# Minibinder edits against a Paenibacillus DUF7660 family protein

The target is a DUF7660 family protein from an unclassified Paenibacillus.

Target sequence: MGKPNDLIDHIKTKEDFIQFVSLLRDNLAHKPEEWENRALADYFDAIESWMQDMDGFYQNQNKETPADASWQLFASILMAAKYYE

Starting minibinder: SPPDFFGGPAQAVMRDAVRELRATRDPERHREIVSRLFAATEGLLSPEQRAVKERKVRRVLAAQ

Predicted complex (target, then binder):
Amino acid sequence: MGKPNDLIDHIKTKEDFIQFVSLLRDNLAHKPEEWENRALADYFDAIESWMQDMDGFYQNQNKETPADASWQLFASILMAAKYYE
Amino acid sequence: SPPDFFGGPAQAVMRDAVRELRATRDPERHREIVSRLFAATEGLLSPEQRAVKERKVRRVLAAQ
Repeated sequence: MGKPNDLIDHIKTKEDFIQFVSLLRDNLAHKPEEWENRALADYFDAIESWMQDMDGFYQNQNKETPADASWQLFASILMAAKYYE
Repeated sequence: SPPDFFGGPAQAVMRDAVRELRATRDPERHREIVSRLFAATEGLLSPEQRAVKERKVRRVLAAQ
């Protein structure tokens, strides 16, 4: 599988997002060592924390933070929450 | 290596602090790590951001 950002860049539809969630679930099952946030409470805290900080992520890529929710944004949140402290 | 979801300057300090907290059960070491974390991030976090990180630290400590 390529880089996670490469996968996220291609998410456009609900079906793309559903597939992404399935891949993320499989990643947890097969490579739990990649996850900083394995407990559900840690994962929700990571979602909250990354969303508070997300302007920095977009700024580092010379992008504007999305103004509206999208399937791609949802995927970014879920992927960030795997790692974000 | 994990993708970089950098959101701000506190993220690297927070990640390192959480890993250090999990690596020891010594309460004196825990106090030192927590003190260093919040000293190093002073002025970098809004009250809302700090609340989430404090909650995370409490959960990590409770799991020891």

All structures, and all effects of edits on binding, are computed rather than measured.

## Helix 4 and position 5 of the binder

Step 1 makes the edit E48L in helix 4, where the binder's Glu48 only grazes target Gln52. The edit is predicted to weaken binding relative to the starting design, the initial reference. The variant cannot be placed reliably on the target, which the loss of so slight a contact does not explain.

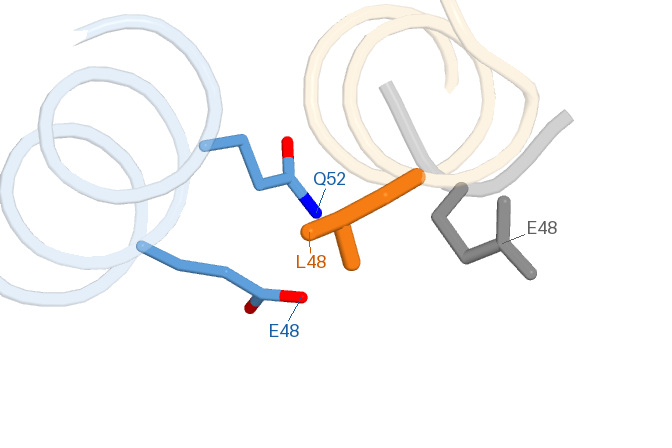
E48L is overlaid on the reference pose near target Glu48 and Gln52, with the old side chain in gray, the new one in orange and target residues in blue. In every panel, a dashed line is a polar contact in that particular model; some don't hold up in repeat predictions, and the text doesn't count them.

Step 2, F5Y, adds a hydroxyl to a helix 1 ring that rests against target Trp50, Phe57, Met79 and Ala80. Predicted binding is essentially unchanged, and the reference stays. Tyr5 hydrogen-bonds to target Asn5 and Gln61 and packs against target Asn5 and Phe57. The polar contacts may roughly offset the lost hydrophobic ones.

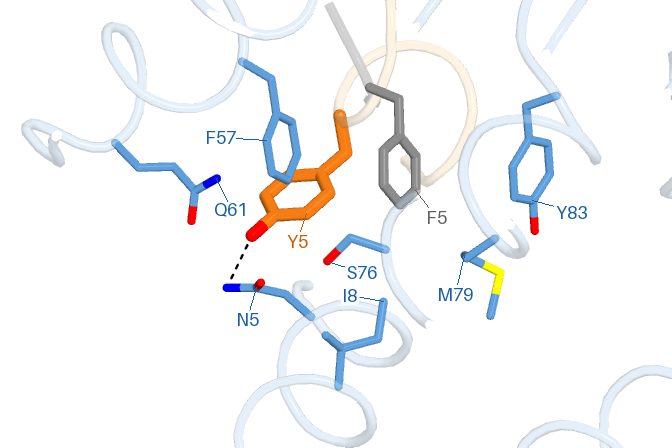
F5Y is shown with target residues including Asn5, Phe57, Gln61 and Met79.

In step 3, K56L replaces a lysine that forms salt bridges with target Asp42 and Glu85 and a hydrogen bond with target Asn37. This is computed to be strongly unfavorable. No dependable binding mode emerges, probably because leucine cannot pair with these acidic and polar groups.

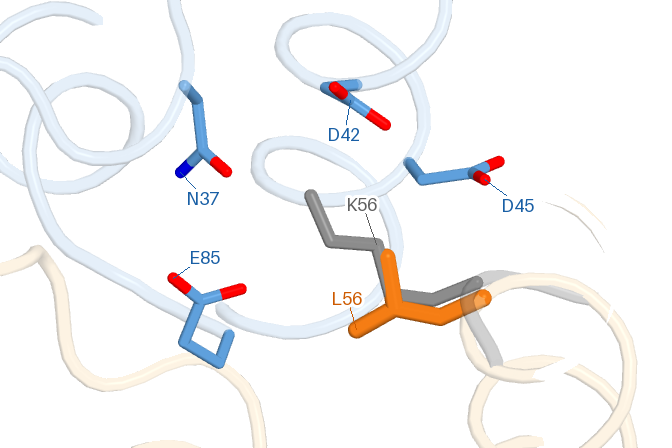
K56L is overlaid on the reference pose beside target Asn37, Asp42, Asp45 and Glu85.

Step 4 combines P3D, Q49L and R55L. The binder's Pro3 lies against target Tyr83, its Gln49 hydrogen-bonds to target Asp53, and its Arg55 forms salt bridges with target Asp45 and Glu48. The combination is predicted to diminish binding sharply and leaves the pose uncertain. Removing two partners of the target's carboxylates is a plausible cause, although the edits are not separated.

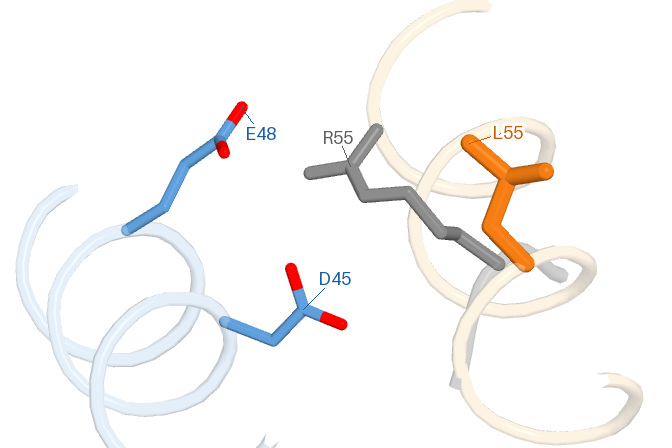
R55L is overlaid on the reference pose next to target Asp45 and Glu48.

Step 5 pairs K53L with R59M. The lysine hydrogen-bonds to target Ser49, while the arginine packs against target Ala41 and pairs with target Asp42 and Asp45. Predicted binding weakens greatly, and the binder has no well-defined placement. Together the edits remove two positive charges facing an acidic surface, which may account for the loss. The starting design remains the reference.

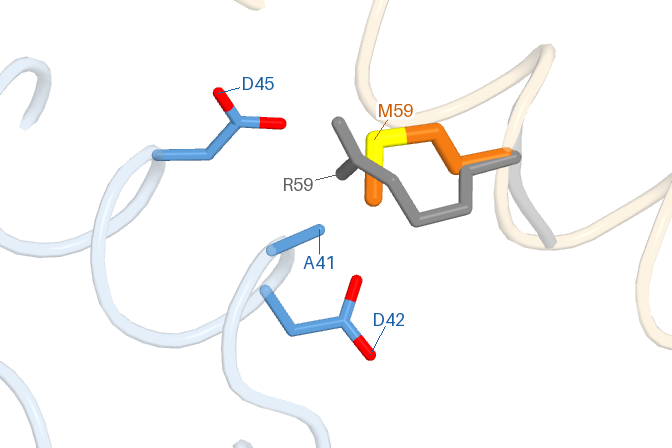
R59M is overlaid on the reference pose by target Ala41, Asp42 and Asp45.

## Helix 2 and the target's C-terminus

Step 6 introduces R15K in helix 2, where the arginine makes only marginal contact with target Glu85. The edit is predicted to boost binding, and the variant becomes the reference. Lys15 forms a salt bridge with target Glu85 and a hydrogen bond to the backbone of target Tyr83. The binder's backbone also gains hydrogen bonds to target Asn60 and Tyr84, although its Arg19 and Lys56 each lose a salt bridge. The shorter side chain may fit the target's C-terminus better in this pose.

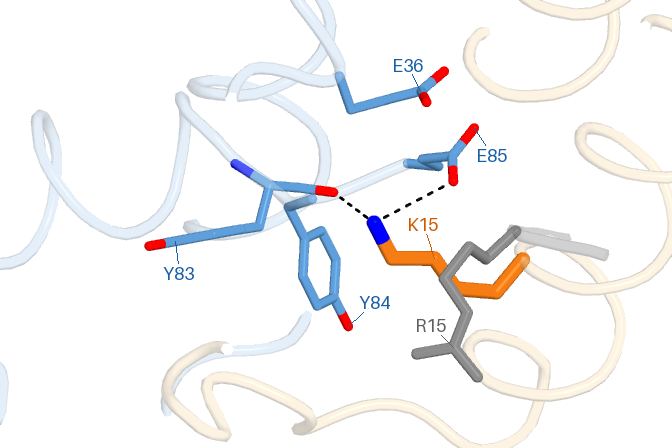
R15K is shown with target Glu36, Tyr83, Tyr84 and Glu85.

Step 7 makes Q11N and V52I. The binder's Gln11 rests on target Tyr84 and Glu85, and its Val52 on target Asp45, Glu48 and Ser49. The pair is computed to be favorable, and both edits are carried forward. The binder shifts, with Asn11 hydrogen-bonding to the backbone of target Tyr83 and Glu85, and Ile52 packing against target Ser49, Gln52 and Asp53. The binder's Phe5 leaves target Trp50 and gains contact with target Asn5 and Gln61. A shorter amide and a larger aliphatic group may suit this arrangement, but neither can be credited alone.

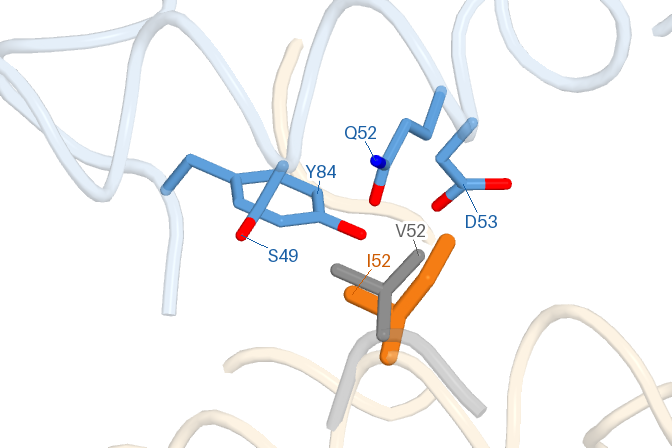
V52I is shown with target Ser49, Gln52, Asp53 and Tyr84, with the old binder overlaid on the new pose.

## The hydrophobic patch and target Glu36

Step 8 combines F6M, M14K and K56N. The binder's Phe6 sits among target Pro4, Ile8, Phe57, Met79, Ala80 and Tyr83. Its Met14 touches target Glu85, and its Lys56 now pairs with target Asp45. A large drop in binding is predicted, with no reliable pose. Losing the extensively packed ring, the salt bridge or both could be responsible.

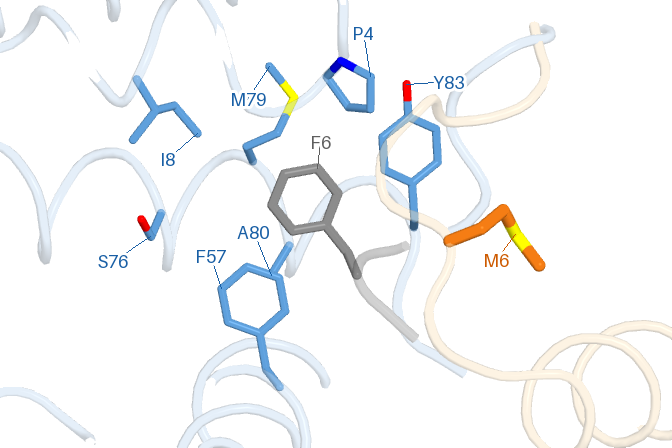
F6M is overlaid on the reference pose among target residues including Pro4, Ile8, Phe57, Met79 and Tyr83.

In step 9, P3Y replaces the proline lying against target Tyr83, and K15F replaces a lysine that now forms a salt bridge with target Glu36. The pair is predicted to diminish binding. The pose shifts, Tyr3 finds no lasting partner, and Phe15 lies against target Glu36 and Glu85. An uncharged ring probably suits these carboxylates poorly, though the proline's loss may also contribute.

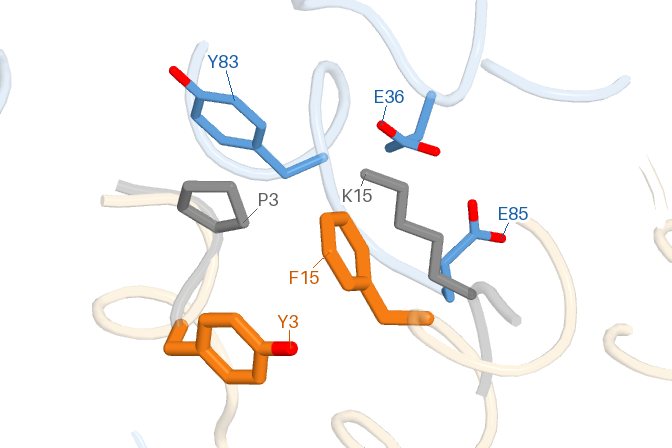
K15F and P3Y are shown with target Glu36, Tyr83 and Glu85.

Step 10 applies F6I, K15R and Q49V, changing the ring in the hydrophobic patch, the partner of target Glu36 and a hydrogen-bond donor to target Asp53. The result is computed to be highly unfavorable. In a shifted pose, Ile6 touches only target Tyr84, Arg15 rests on target Glu36 and Glu85, and Val49 contacts target Gln52. Position 6 leaving the patch and the lost hydrogen bond are both plausible causes.

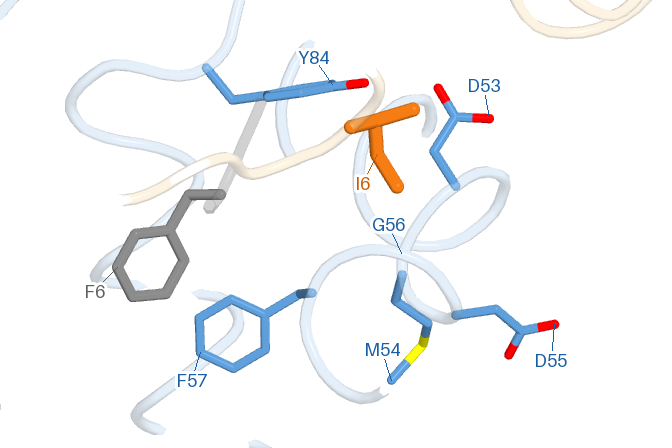
F6I is shown with target residues including Asp53, Phe57 and Tyr84, with the old binder overlaid on the new pose.

Step 11 makes K15I alone, at the lysine paired with target Glu36. The edit is predicted to weaken binding severely, and the complex is no longer modelled with confidence. Position 15 appears to need a long, positively charged side chain near the target's glutamates.

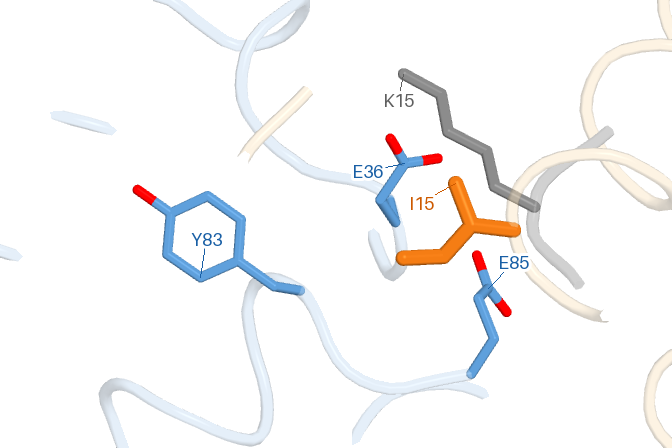
K15I is shown near target Glu36, Tyr83 and Glu85.

Step 12 changes the same lysine with K15R, restoring the starting residue. This is predicted to strengthen binding, and the variant becomes the reference. Arg15 packs against target Glu36, while the binder's Arg19 regains its salt bridge to that residue and its Arg55 hydrogen-bonds to target Ser49. Since the opposite edit is favored in step 6, the choice between lysine and arginine probably depends on the pose adopted in step 7.

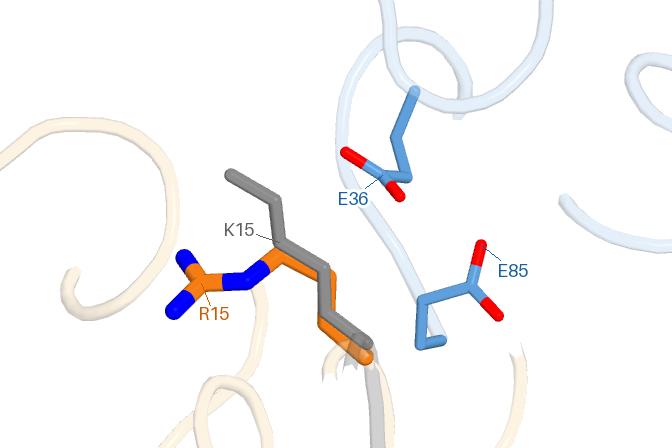
K15R is shown with target Glu36 and Glu85.

## The binder's N-terminus and helix 4

Step 13 revisits F5Y, with the phenylalanine now against target Pro4, Asn5, Phe57 and Gln61. Here the edit is predicted to diminish binding greatly. Tyr5 hydrogen-bonds to target Gln61, but elsewhere the binder loses the Phe6 contact with target Ile8, the Asn11 hydrogen bond to target Tyr83 and the Arg22 salt bridge to target Asp42. These losses may outweigh a few new helix 4 contacts. Given step 2, the hydroxyl's effect seems to depend on its surroundings.

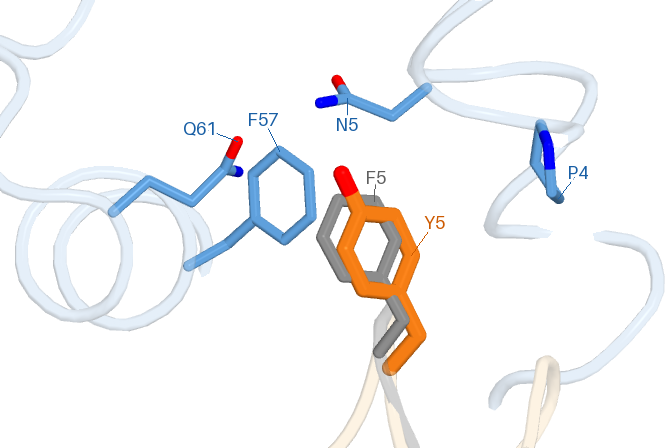
F5Y is shown with target Pro4, Asn5, Phe57 and Gln61.

In step 14, R55F replaces the arginine that hydrogen-bonds to target Ser49. The edit is computed to be very unfavorable and gives no trustworthy pose. A phenyl ring can neither donate that bond nor complement nearby target Asp45 and Glu48, which probably explains the result.

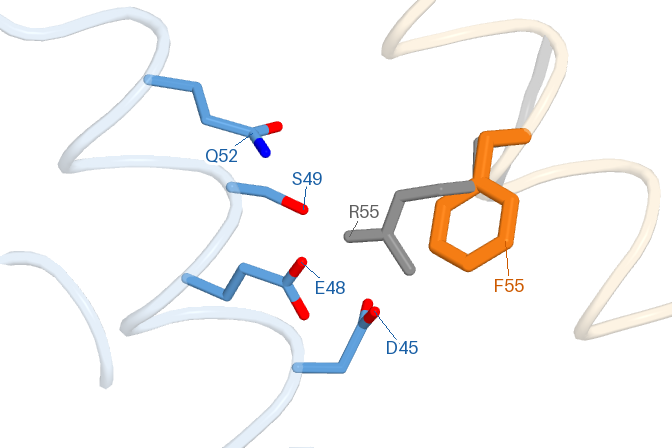
R55F is overlaid on the reference pose beside target Asp45, Glu48, Ser49 and Gln52.

Step 15 combines P3D, F5Y and E48P. The binder's Pro3 touches target Tyr83, its Phe5 sits as before step 13, and its Glu48 has no persistent target contact. The set is predicted to boost binding, and all three edits enter the reference. Tyr5 hydrogen-bonds to target Asn5 and Gln61, Asp3 only brushes target Tyr83, and Pro48 makes no stable contact. The binder's Lys56 gains a salt bridge to target Glu85, and its Asn11 packs against target Tyr84. Because F5Y alone is unfavorable on the same reference, the gain appears to require at least one companion edit. Proline near the start of helix 4 might stiffen the binder, but the contacts do not settle this.

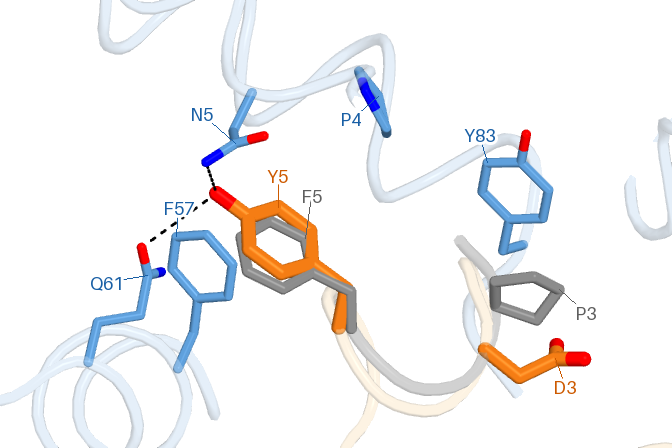
F5Y and P3D are shown with target Pro4, Asn5, Phe57, Gln61 and Tyr83.

Step 16 makes P2S, R15Q and K53L. The binder's Pro2 packs against target Tyr83, its Arg15 against target Glu36, and its Lys53 hydrogen-bonds to target Tyr84 and the Glu85 backbone. Predicted binding falls steeply, and no convincing pose is found. Two positive charges and a packing contact are removed together, so the cause cannot be assigned to one edit.

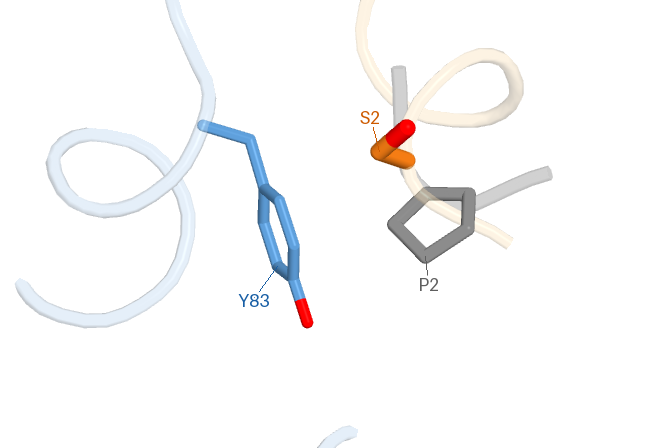
P2S is shown beside target Tyr83.

## What the target wants from a binder

The best design is that of step 15, which differs from the start by P3D, F5Y, Q11N, E48P and V52I. It is predicted to bind much more strongly than the start, through a confidently modelled interface.

Final minibinder: SPDDYFGGPANAVMRDAVRELRATRDPERHREIVSRLFAATEGLLSPPQRAIKERKVRRVLAAQ

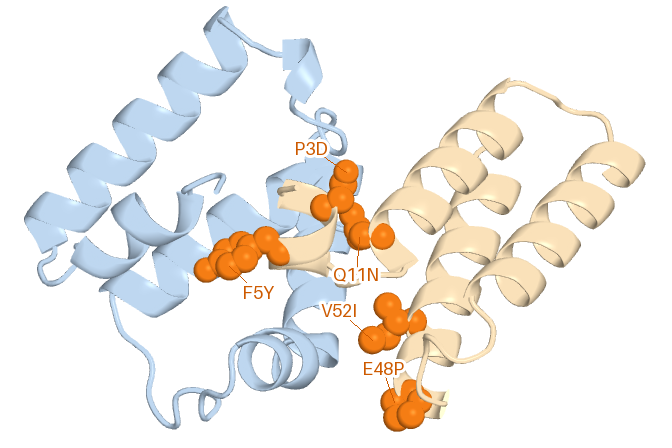
The final complex is shown with the target in pale blue, the binder in pale orange and the side chains that differ from the start as orange spheres.

The predictions favor a binder that fills the target's hydrophobic patch and meets its acidic surface with positive charge. The binder's Phe6 occupies the patch formed by target Pro4, Phe57, Met79, Ala80 and Tyr83, with its Pro2 also covering Tyr83. Both variants that replace Phe6 fare poorly, though each carries other edits. Tyrosine at binder position 5 reaches target Asn5 and Gln61, but is favored only alongside P3D and E48P.

In helix 2, the predictions favor a basic residue at position 15, with Arg19 and Arg22 pairing with target Glu36 and Asp42. Asn11, which binds the target's C-terminal backbone, is favored together with Ile52 in helix 4. That helix also supplies Gln49 to target Asp53, and Lys53, Arg55, Lys56 and Arg59 to target Asp42, Asp45, Glu48 and Glu85.

The clearest thing to avoid is exchanging these positive charges for uncharged side chains. Single hydrophobic edits at binder positions 15, 55 and 56 are each predicted to weaken binding greatly, while the evidence at positions 53 and 59 comes only from combined edits.